# A minibinder for a putative auto-transporter adhesin head GIN domain-containing protein

The target is a bacterial putative auto-transporter adhesin head GIN domain-containing protein.

Target sequence: MELVSDTTNKIEIVCGEKLFEDIEIAIKDGILSLDHHLTAKWSRNYSKIILRLHSKPFERINIRKPAKVFNSDVYKGNSFSLIDWGKFSEVDLTLNVEYCLIAMSSDNFGQFKIKGKAVSANLWGWGSANVRADSLITENCEVLHRGMGDVYVKAQNHLKVDMQFTGNIFYSGNPSEITIVQRLGTGNIYKLN

Starting binder: MEYILSFDGKEFTWTLPDDASFEERREVRKKMLEITRKAGVKEFNVTVRNENGEVLYMPRTIR

The two are predicted to dock like this:
Amino acid sequence: MELVSDTTNKIEIVCGEKLFEDIEIAIKDGILSLDHHLTAKWSRNYSKIILRLHSKPFERINIRKPAKVFNSDVYKGNSFSLIDWGKFSEVDLTLNVEYCLIAMSSDNFGQFKIKGKAVSANLWGWGSANVRADSLITENCEVLHRGMGDVYVKAQNHLKVDMQFTGNIFYSGNPSEITIVQRLGTGNIYKLN
Amino acid sequence: MEYILSFDGKEFTWTLPDDASFEERREVRKKMLEITRKAGVKEFNVTVRNENGEVLYMPRTIR
Repeated sequence: MELVSDTTNKIEIVCGEKLFEDIEIAIKDGILSLDHHLTAKWSRNYSKIILRLHSKPFERINIRKPAKVFNSDVYKGNSFSLIDWGKFSEVDLTLNVEYCLIAMSSDNFGQFKIKGKAVSANLWGWGSANVRADSLITENCEVLHRGMGDVYVKAQNHLKVDMQFTGNIFYSGNPSEITIVQRLGTGNIYKLN
Repeated sequence: MEYILSFDGKEFTWTLPDDASFEERREVRKKMLEITRKAGVKEFNVTVRNENGEVLYMPRTIR
């Protein structure tokens, strides 16, 4: 059902024939960008682009159309960034990095599940996106919450939050410091067990 | 950029300049679909190589 991968630095992309003709893949300077040029503009639902990441360390992944993104093995590297402009993307990643950034467009309705560990993490909560990073063990975590979805994080040392709309932040861990940069709107910060 | 289609021990390769247009790249992918359809292959491997890495596709045949 899936392409056979070897132990080298590969990604797997699965899509239907129609998307296959129109898919756009660019890899430049450690940045992977995934897009397509679907000609049937009225098509509301079609096979998503499925992106499986192997152990190849891309520093940044740009998702410009709805995709399901996951990794087969723990992604290990110095830094990792994912930026999603695809409104309905599903992201499920396990990381072991020094720094990560998970960001999304303001019109996003995606689901972002991030697991593993990071020394520092920057996690956005924009649009109606839901971010489940409570299984990502961080030392320092910064959250930019401009949306209405839920953001779950785990911070062991410092939690820094910037809240600008109605969505809530739920945190676990026992951070020694919590910094609230600003709090606009009605969203709250809750400690979990 | 190299586009490599492989199945059943066969391999087909196309080479395009790095600045090839979307239409030129799309034509290669259409040829891959024609070849696999004629061969009756339901699943196949596609490798796209550039100077910094490999990208693999495996489209499902849905007809």

All structures and binding changes here are computed from modelled interfaces, not measured.

## The first helix and the loop before strand 4

What does F22H, in the binder's first helix, do to binding?

Prediction: affinity stays about the same. Phe22 rests against the target's Asp22 and His37. Histidine keeps those neighbours and adds hydrogen bonds to the target's Asp22 and Glu24, which suits this acidic patch but brings no net gain. The starting sequence remains the working design.

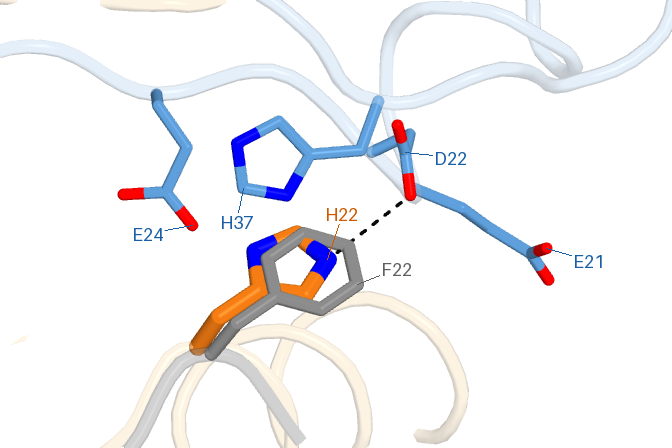
F22H beside target Glu21, Asp22, Glu24 and His37, with the old side chain gray, the new one orange and target residues blue. In every panel, a dashed line is a polar contact in that particular model; the discussion ignores those that don't recur across predictions.

And N50S, which shortens a polar side chain in a binder loop?

Prediction: affinity is essentially unchanged, and the replacement is not kept. Neither residue holds a steady contact with the target. The pose shifts, so that binder Glu54 gains backbone hydrogen bonds with target Asn9 and Ile11 while binder Arg29 loses hold of target Ile23. The gains and losses may cancel.

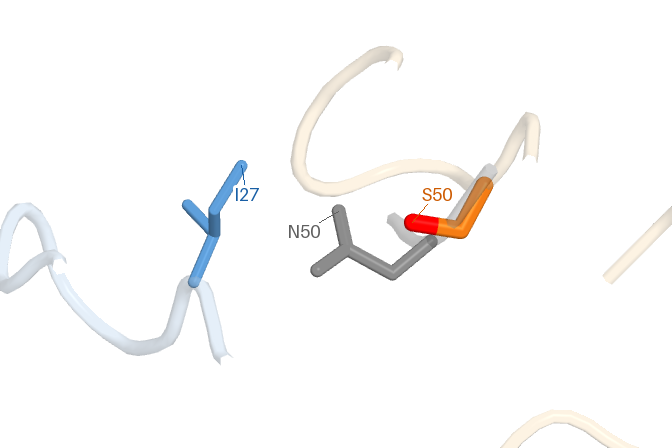
N50S with target Ile27.

How does a mutant with both F22Q and R29L in the first helix fare?

Prediction: affinity decreases, and the model cannot place the mutant reliably. In the working design, Arg29 hydrogen-bonds to the backbone of the target's Phe20, Glu21 and Ile23. Leucine's side chain cannot do this, a plausible cause of the loss, although F22Q may contribute.

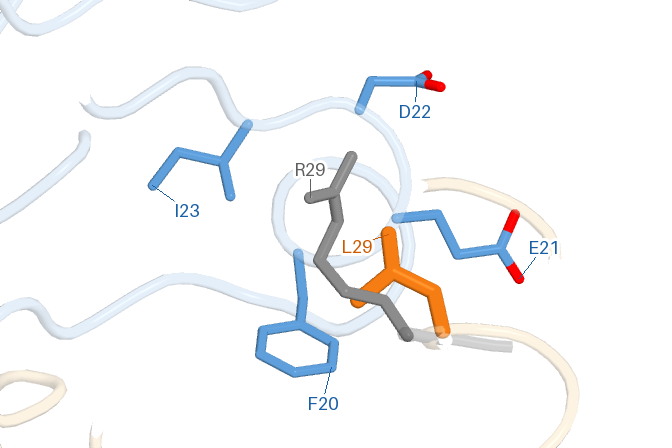
R29L laid onto the earlier design's pose, with target Phe20, Glu21, Asp22 and Ile23.

What happens when V55E puts a negative charge in the loop before the binder's strand 4?

Prediction: affinity falls, and no dependable pose emerges. Val55 has no steady partner on the target at this stage, so its contacts do not explain the result.

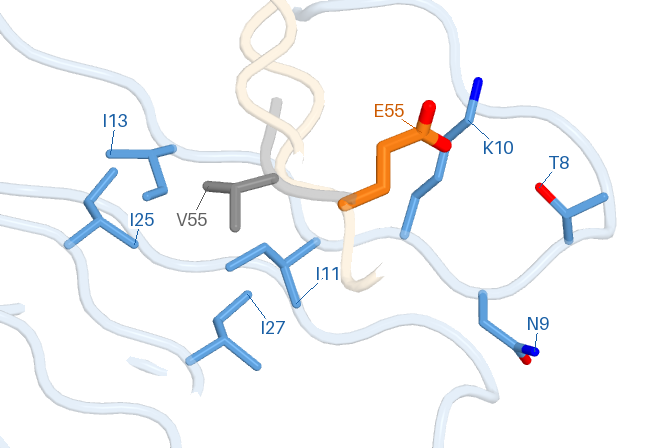
V55E laid onto the earlier design's pose, with target Thr8, Asn9, Lys10, Ile11, Ile13, Ile25 and Ile27.

## Strand 4 and the helix beside it

What follows from P59F and T61V, both in strand 4?

Prediction: affinity increases greatly, and this mutant becomes the working design. Pro59 reaches only the target's Phe20, whereas Phe59 spreads across its Ile13, Phe20, Ile23 and Ile25. Thr61 just grazes target Glu17, while Val61 settles against Glu17 and Phe20. Binder Ile62 also gains a backbone hydrogen bond with target Cys15.

The pair probably helps by covering a hydrophobic patch, and removing proline may let the strand pair more regularly with the target's. The credit cannot be divided between the two replacements.

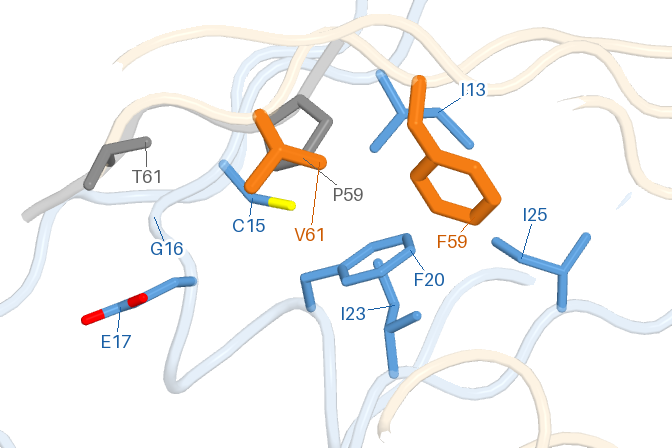
P59F and T61V, with the old binder laid onto the new pose, near target Ile13, Cys15, Glu17, Phe20, Ile23 and Ile25.

How about L33S in the first helix, V46L in strand 3 and E54M in the loop, all together?

Prediction: affinity decreases, so none is kept. Leu33 lies against the target's Glu17, Phe20 and Glu21, but serine retains only Glu21, to which it hydrogen-bonds. Leu46 loses the contact Val46 has with target Phe20, and Met54 gives up the salt bridge to target Lys10. Thinner cover over Phe20 and the lost charge pairing could both matter.

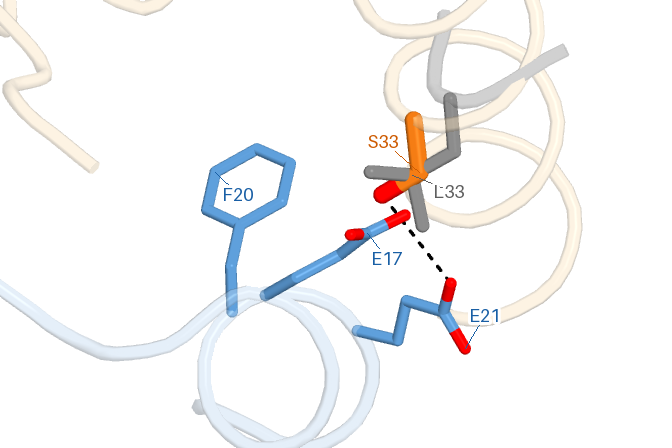
L33S with target Glu17, Phe20 and Glu21.

What if L33V shortens that helix side chain while V55W enlarges one in the loop?

Prediction: a large decrease in affinity. Val33 keeps the partners of Leu33. Trp55 reaches well beyond Val55's contact with target Lys10, adding Asn9, Ile11, Ile27, Leu53 and Ser55. Meanwhile binder Arg29 lets go of target Ile23, and binder Arg26 no longer lies against target Glu21. The bulky ring may pull the helix out of position, though valine, a poor helix former, could too. More contacts need not mean a better interface.

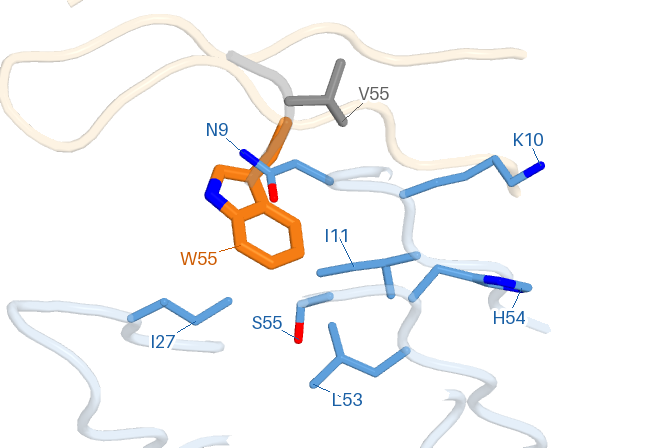
V55W with target Asn9, Lys10, Ile11, Ile27, Leu53 and Ser55.

Where does binding go when R26V and R29L make two helix positions hydrophobic?

Prediction: affinity drops sharply, and the mutant's placement is uncertain. Arg26 forms salt bridges with the target's Glu21 and Asp22, and Arg29 bonds to the neighbouring target backbone. Valine and leucine can supply neither interaction, which probably leaves this acidic stretch without suitable partners.

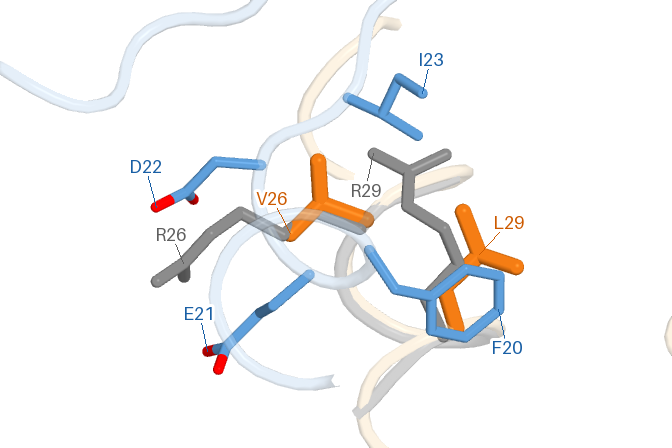
R26V and R29L laid onto the earlier design's pose, with target Phe20, Glu21, Asp22 and Ile23.

What does M58T, a single replacement in strand 4, do?

Prediction: affinity rises substantially, and Thr58 joins the working design. Met58 touches the target's Thr7 and Glu12 and makes backbone hydrogen bonds with its Ile11 and Ile13. Threonine keeps the bonds and sheds the other contacts, so added contact cannot explain the gain. Its branched side chain favors strand geometry and may steady the pairing.

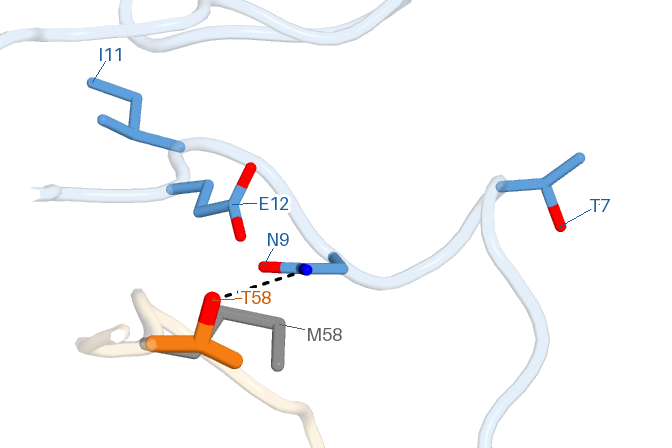
M58T with target Thr7, Asn9, Ile11 and Glu12.

## Helix positions 22 and 32

How does F22H combined with M32Q compare with this working design?

Prediction: no appreciable change in affinity, and the pair is not adopted. Phe22 now touches the target's Asp22, Glu24 and His37, of which histidine keeps only Glu24. Gln32 sits against target Phe20 as Met32 does. Both positions seem to tolerate a more polar side chain.

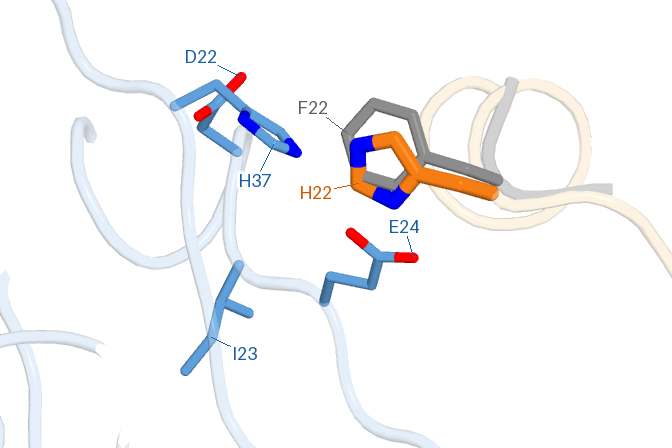
F22H with target Asp22, Ile23, Glu24 and His37.

And F22H alone on the same background?

Prediction: affinity again holds level, and the working design stays as it is. His22 retains only target Glu24, while binder Phe59 picks up target Ile25. The contacts of Phe22 with target Asp22 and His37 appear dispensable.

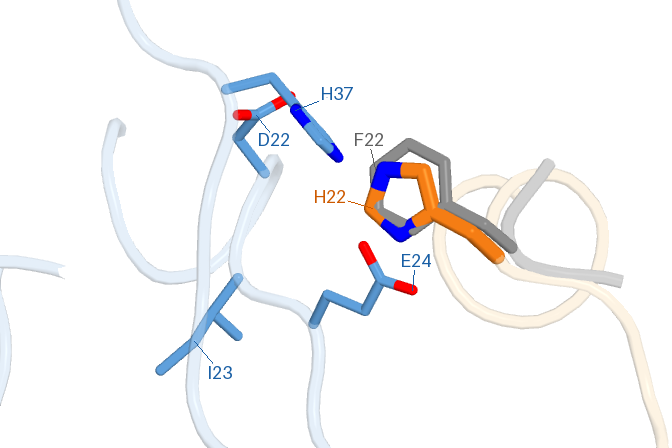
F22H on its own, near target Asp22, Ile23, Glu24 and His37.

## Across strand 4 and the first helix

What comes of V55T in the loop together with Y57P and F59Q in strand 4?

Prediction: affinity decreases steeply, with no trustworthy pose. Val55 only brushes the target, but Tyr57 covers target Ile13, Ile25 and Ile27, and Phe59 covers target Ile13, Phe20 and Ile23. Losing both rings probably uncovers this hydrophobic surface, and proline, which lacks a backbone NH, may also disturb the strand.

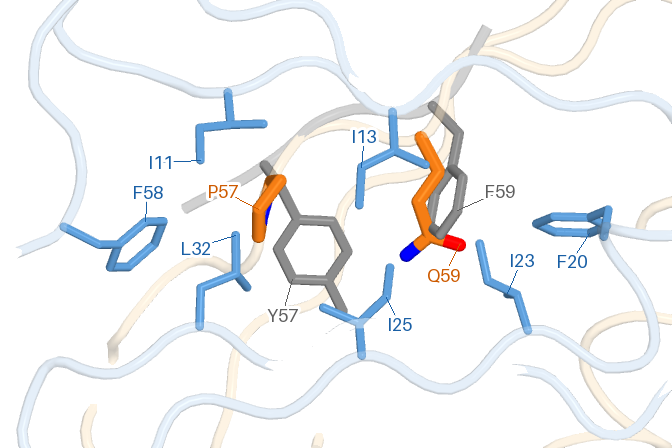
Y57P and F59Q with target Ile11, Ile13, Phe20, Ile23, Ile25, Leu32 and Phe58.

What is the effect of F22H, R25I and M32Q together in the first helix?

Prediction: affinity increases, and all three enter the working design. His22 keeps target Glu24, and Gln32 only skims target Phe20. Arg25 has marginal contact with target Glu24 and Ile25, and the isoleucine replacing it has no steady partner. Elsewhere, binder Phe59 gains target Cys15, while binder Arg29 loses its hydrogen bond to target Glu21.

Since F22H with M32Q is neutral on the same background, R25I appears to make the difference, at least in their company. The contacts do not show why.

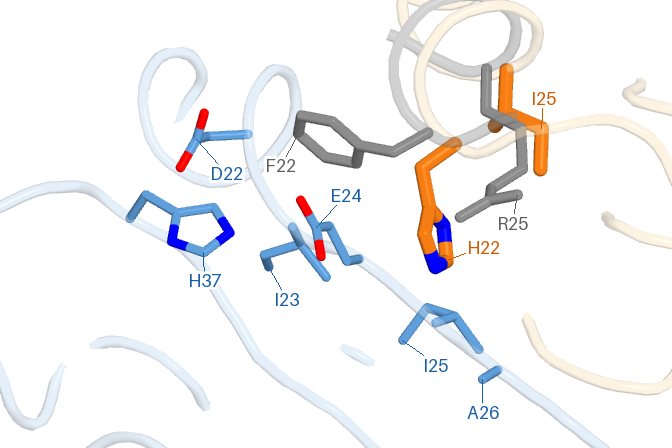
F22H and R25I with target Asp22, Ile23, Glu24, Ile25, Ala26 and His37.

What about the neighbouring helix replacements R29A and K30R?

Prediction: affinity is much lower, and the model finds no convincing pose. Arg29 hydrogen-bonds to the backbone of target Phe20 and Ile23, while Lys30 leans on target Glu21. K30R preserves the charge, so removing the Arg29 side chain is the likelier cause, though it is not tested alone.

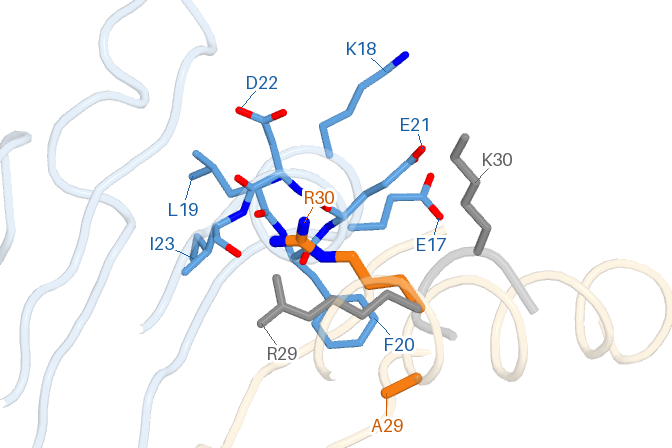
R29A and K30R laid onto the earlier design's pose, with target Glu17, Phe20, Glu21, Asp22 and Ile23.

How does the binder respond to Y57F and F59Q in strand 4?

Prediction: affinity decreases markedly. Phe57 keeps the contacts of Tyr57 with target Ile25 and Ile27 and adds Ile11 and Ile13. Gln59 touches target Phe20 and Ile25 but abandons Ile13, Cys15 and Ile23, and binder Arg29 loses its bond to the backbone of target Phe20. A polar amide in this nonpolar site is the main suspect, although Y57F cannot be cleared.

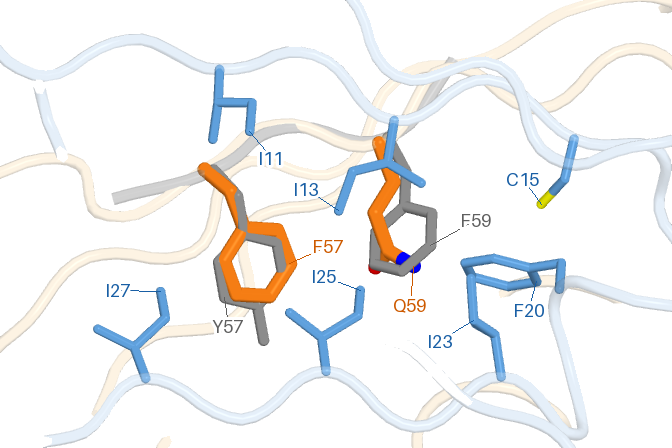
Y57F and F59Q with target Ile11, Ile13, Cys15, Phe20, Ile23, Ile25 and Ile27.

What happens with L33F in the helix, V55I in the loop and F59W in strand 4?

Prediction: a large fall in affinity, and the pose cannot be established. Each replacement adds bulk where the binder already meets the target: Leu33 at target Glu17, Phe20 and Glu21, Val55 at target Thr8 and Asn9, and Phe59 in the hydrophobic patch. Crowding is plausible, but cannot be pinned on one position.

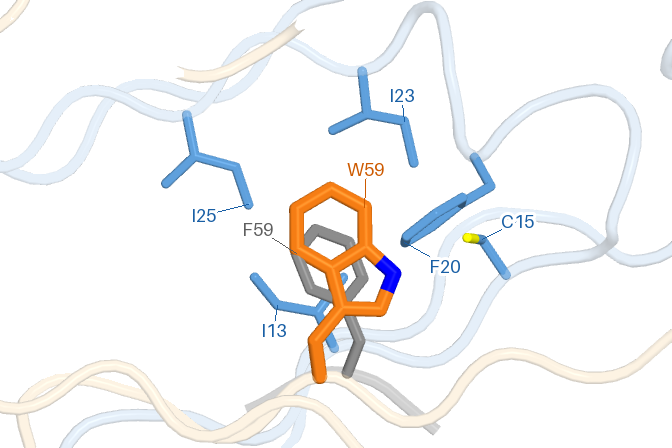
F59W with target Ile13, Cys15, Phe20, Ile23 and Ile25.

And F59L in strand 4, paired with R63N at the binder's C-terminus?

Prediction: affinity decreases strongly. Leu59 keeps target Ile13, Phe20 and Ile23 and trades Cys15 for Ile25. Asn63 hardly reaches target Glu17, with which Arg63 forms a salt bridge. The smaller hydrophobe, the missing charge or both may be responsible.

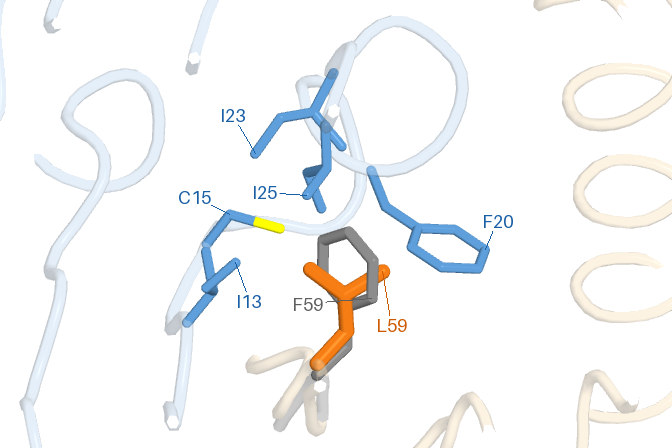
F59L with target Ile13, Cys15, Phe20, Ile23 and Ile25.

## What this target wants from a binder

The best design carries F22H, R25I, M32Q, M58T, P59F and T61V. Its modelled interface is confident, and its predicted affinity is far above that of the starting binder.

Final binder: MEYILSFDGKEFTWTLPDDASHEEIREVRKKQLEITRKAGVKEFNVTVRNENGEVLYTFRVIR

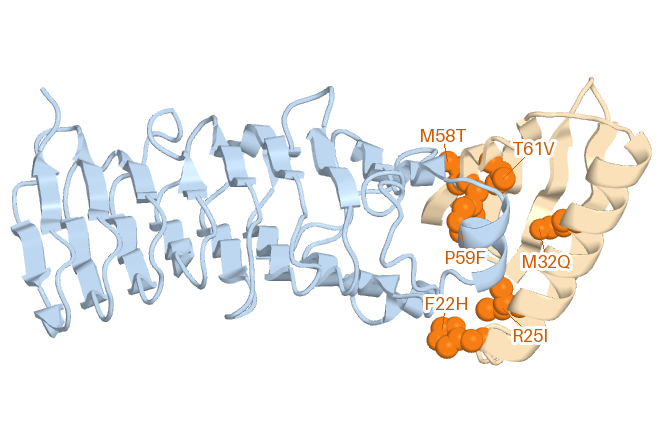
The whole final complex, with the target pale blue, the binder pale orange and side chains that differ from the start as orange spheres.

The predictions favor a binder strand that pairs with the backbone of target Ile11, Ile13 and Cys15, with threonine preferred to methionine at binder position 58. They also favor hydrophobic cover for the patch around target Phe20 and the nearby isoleucines, supplied by binder Tyr57, Phe59 and Val61 with Leu33 and Val46. Mutants that exchange Phe59 for glutamine, leucine or tryptophan all lose predicted affinity, though each carries other replacements too.

On the polar side, the predictions favor keeping binder Arg29 to hydrogen-bond with the target backbone, Arg26 beside target Glu21, Arg37 and Arg63 to pair with target Glu17, and Glu54 opposite target Lys10. Binder positions 22 and 32 tolerate histidine and glutamine, and alongside these, isoleucine is preferred to arginine at 25.

The modelled results argue against glutamate at binder position 55 and, less directly, against proline in the pairing strand, nonpolar replacements for Arg29 and extra bulk at binder positions 33, 55 and 59.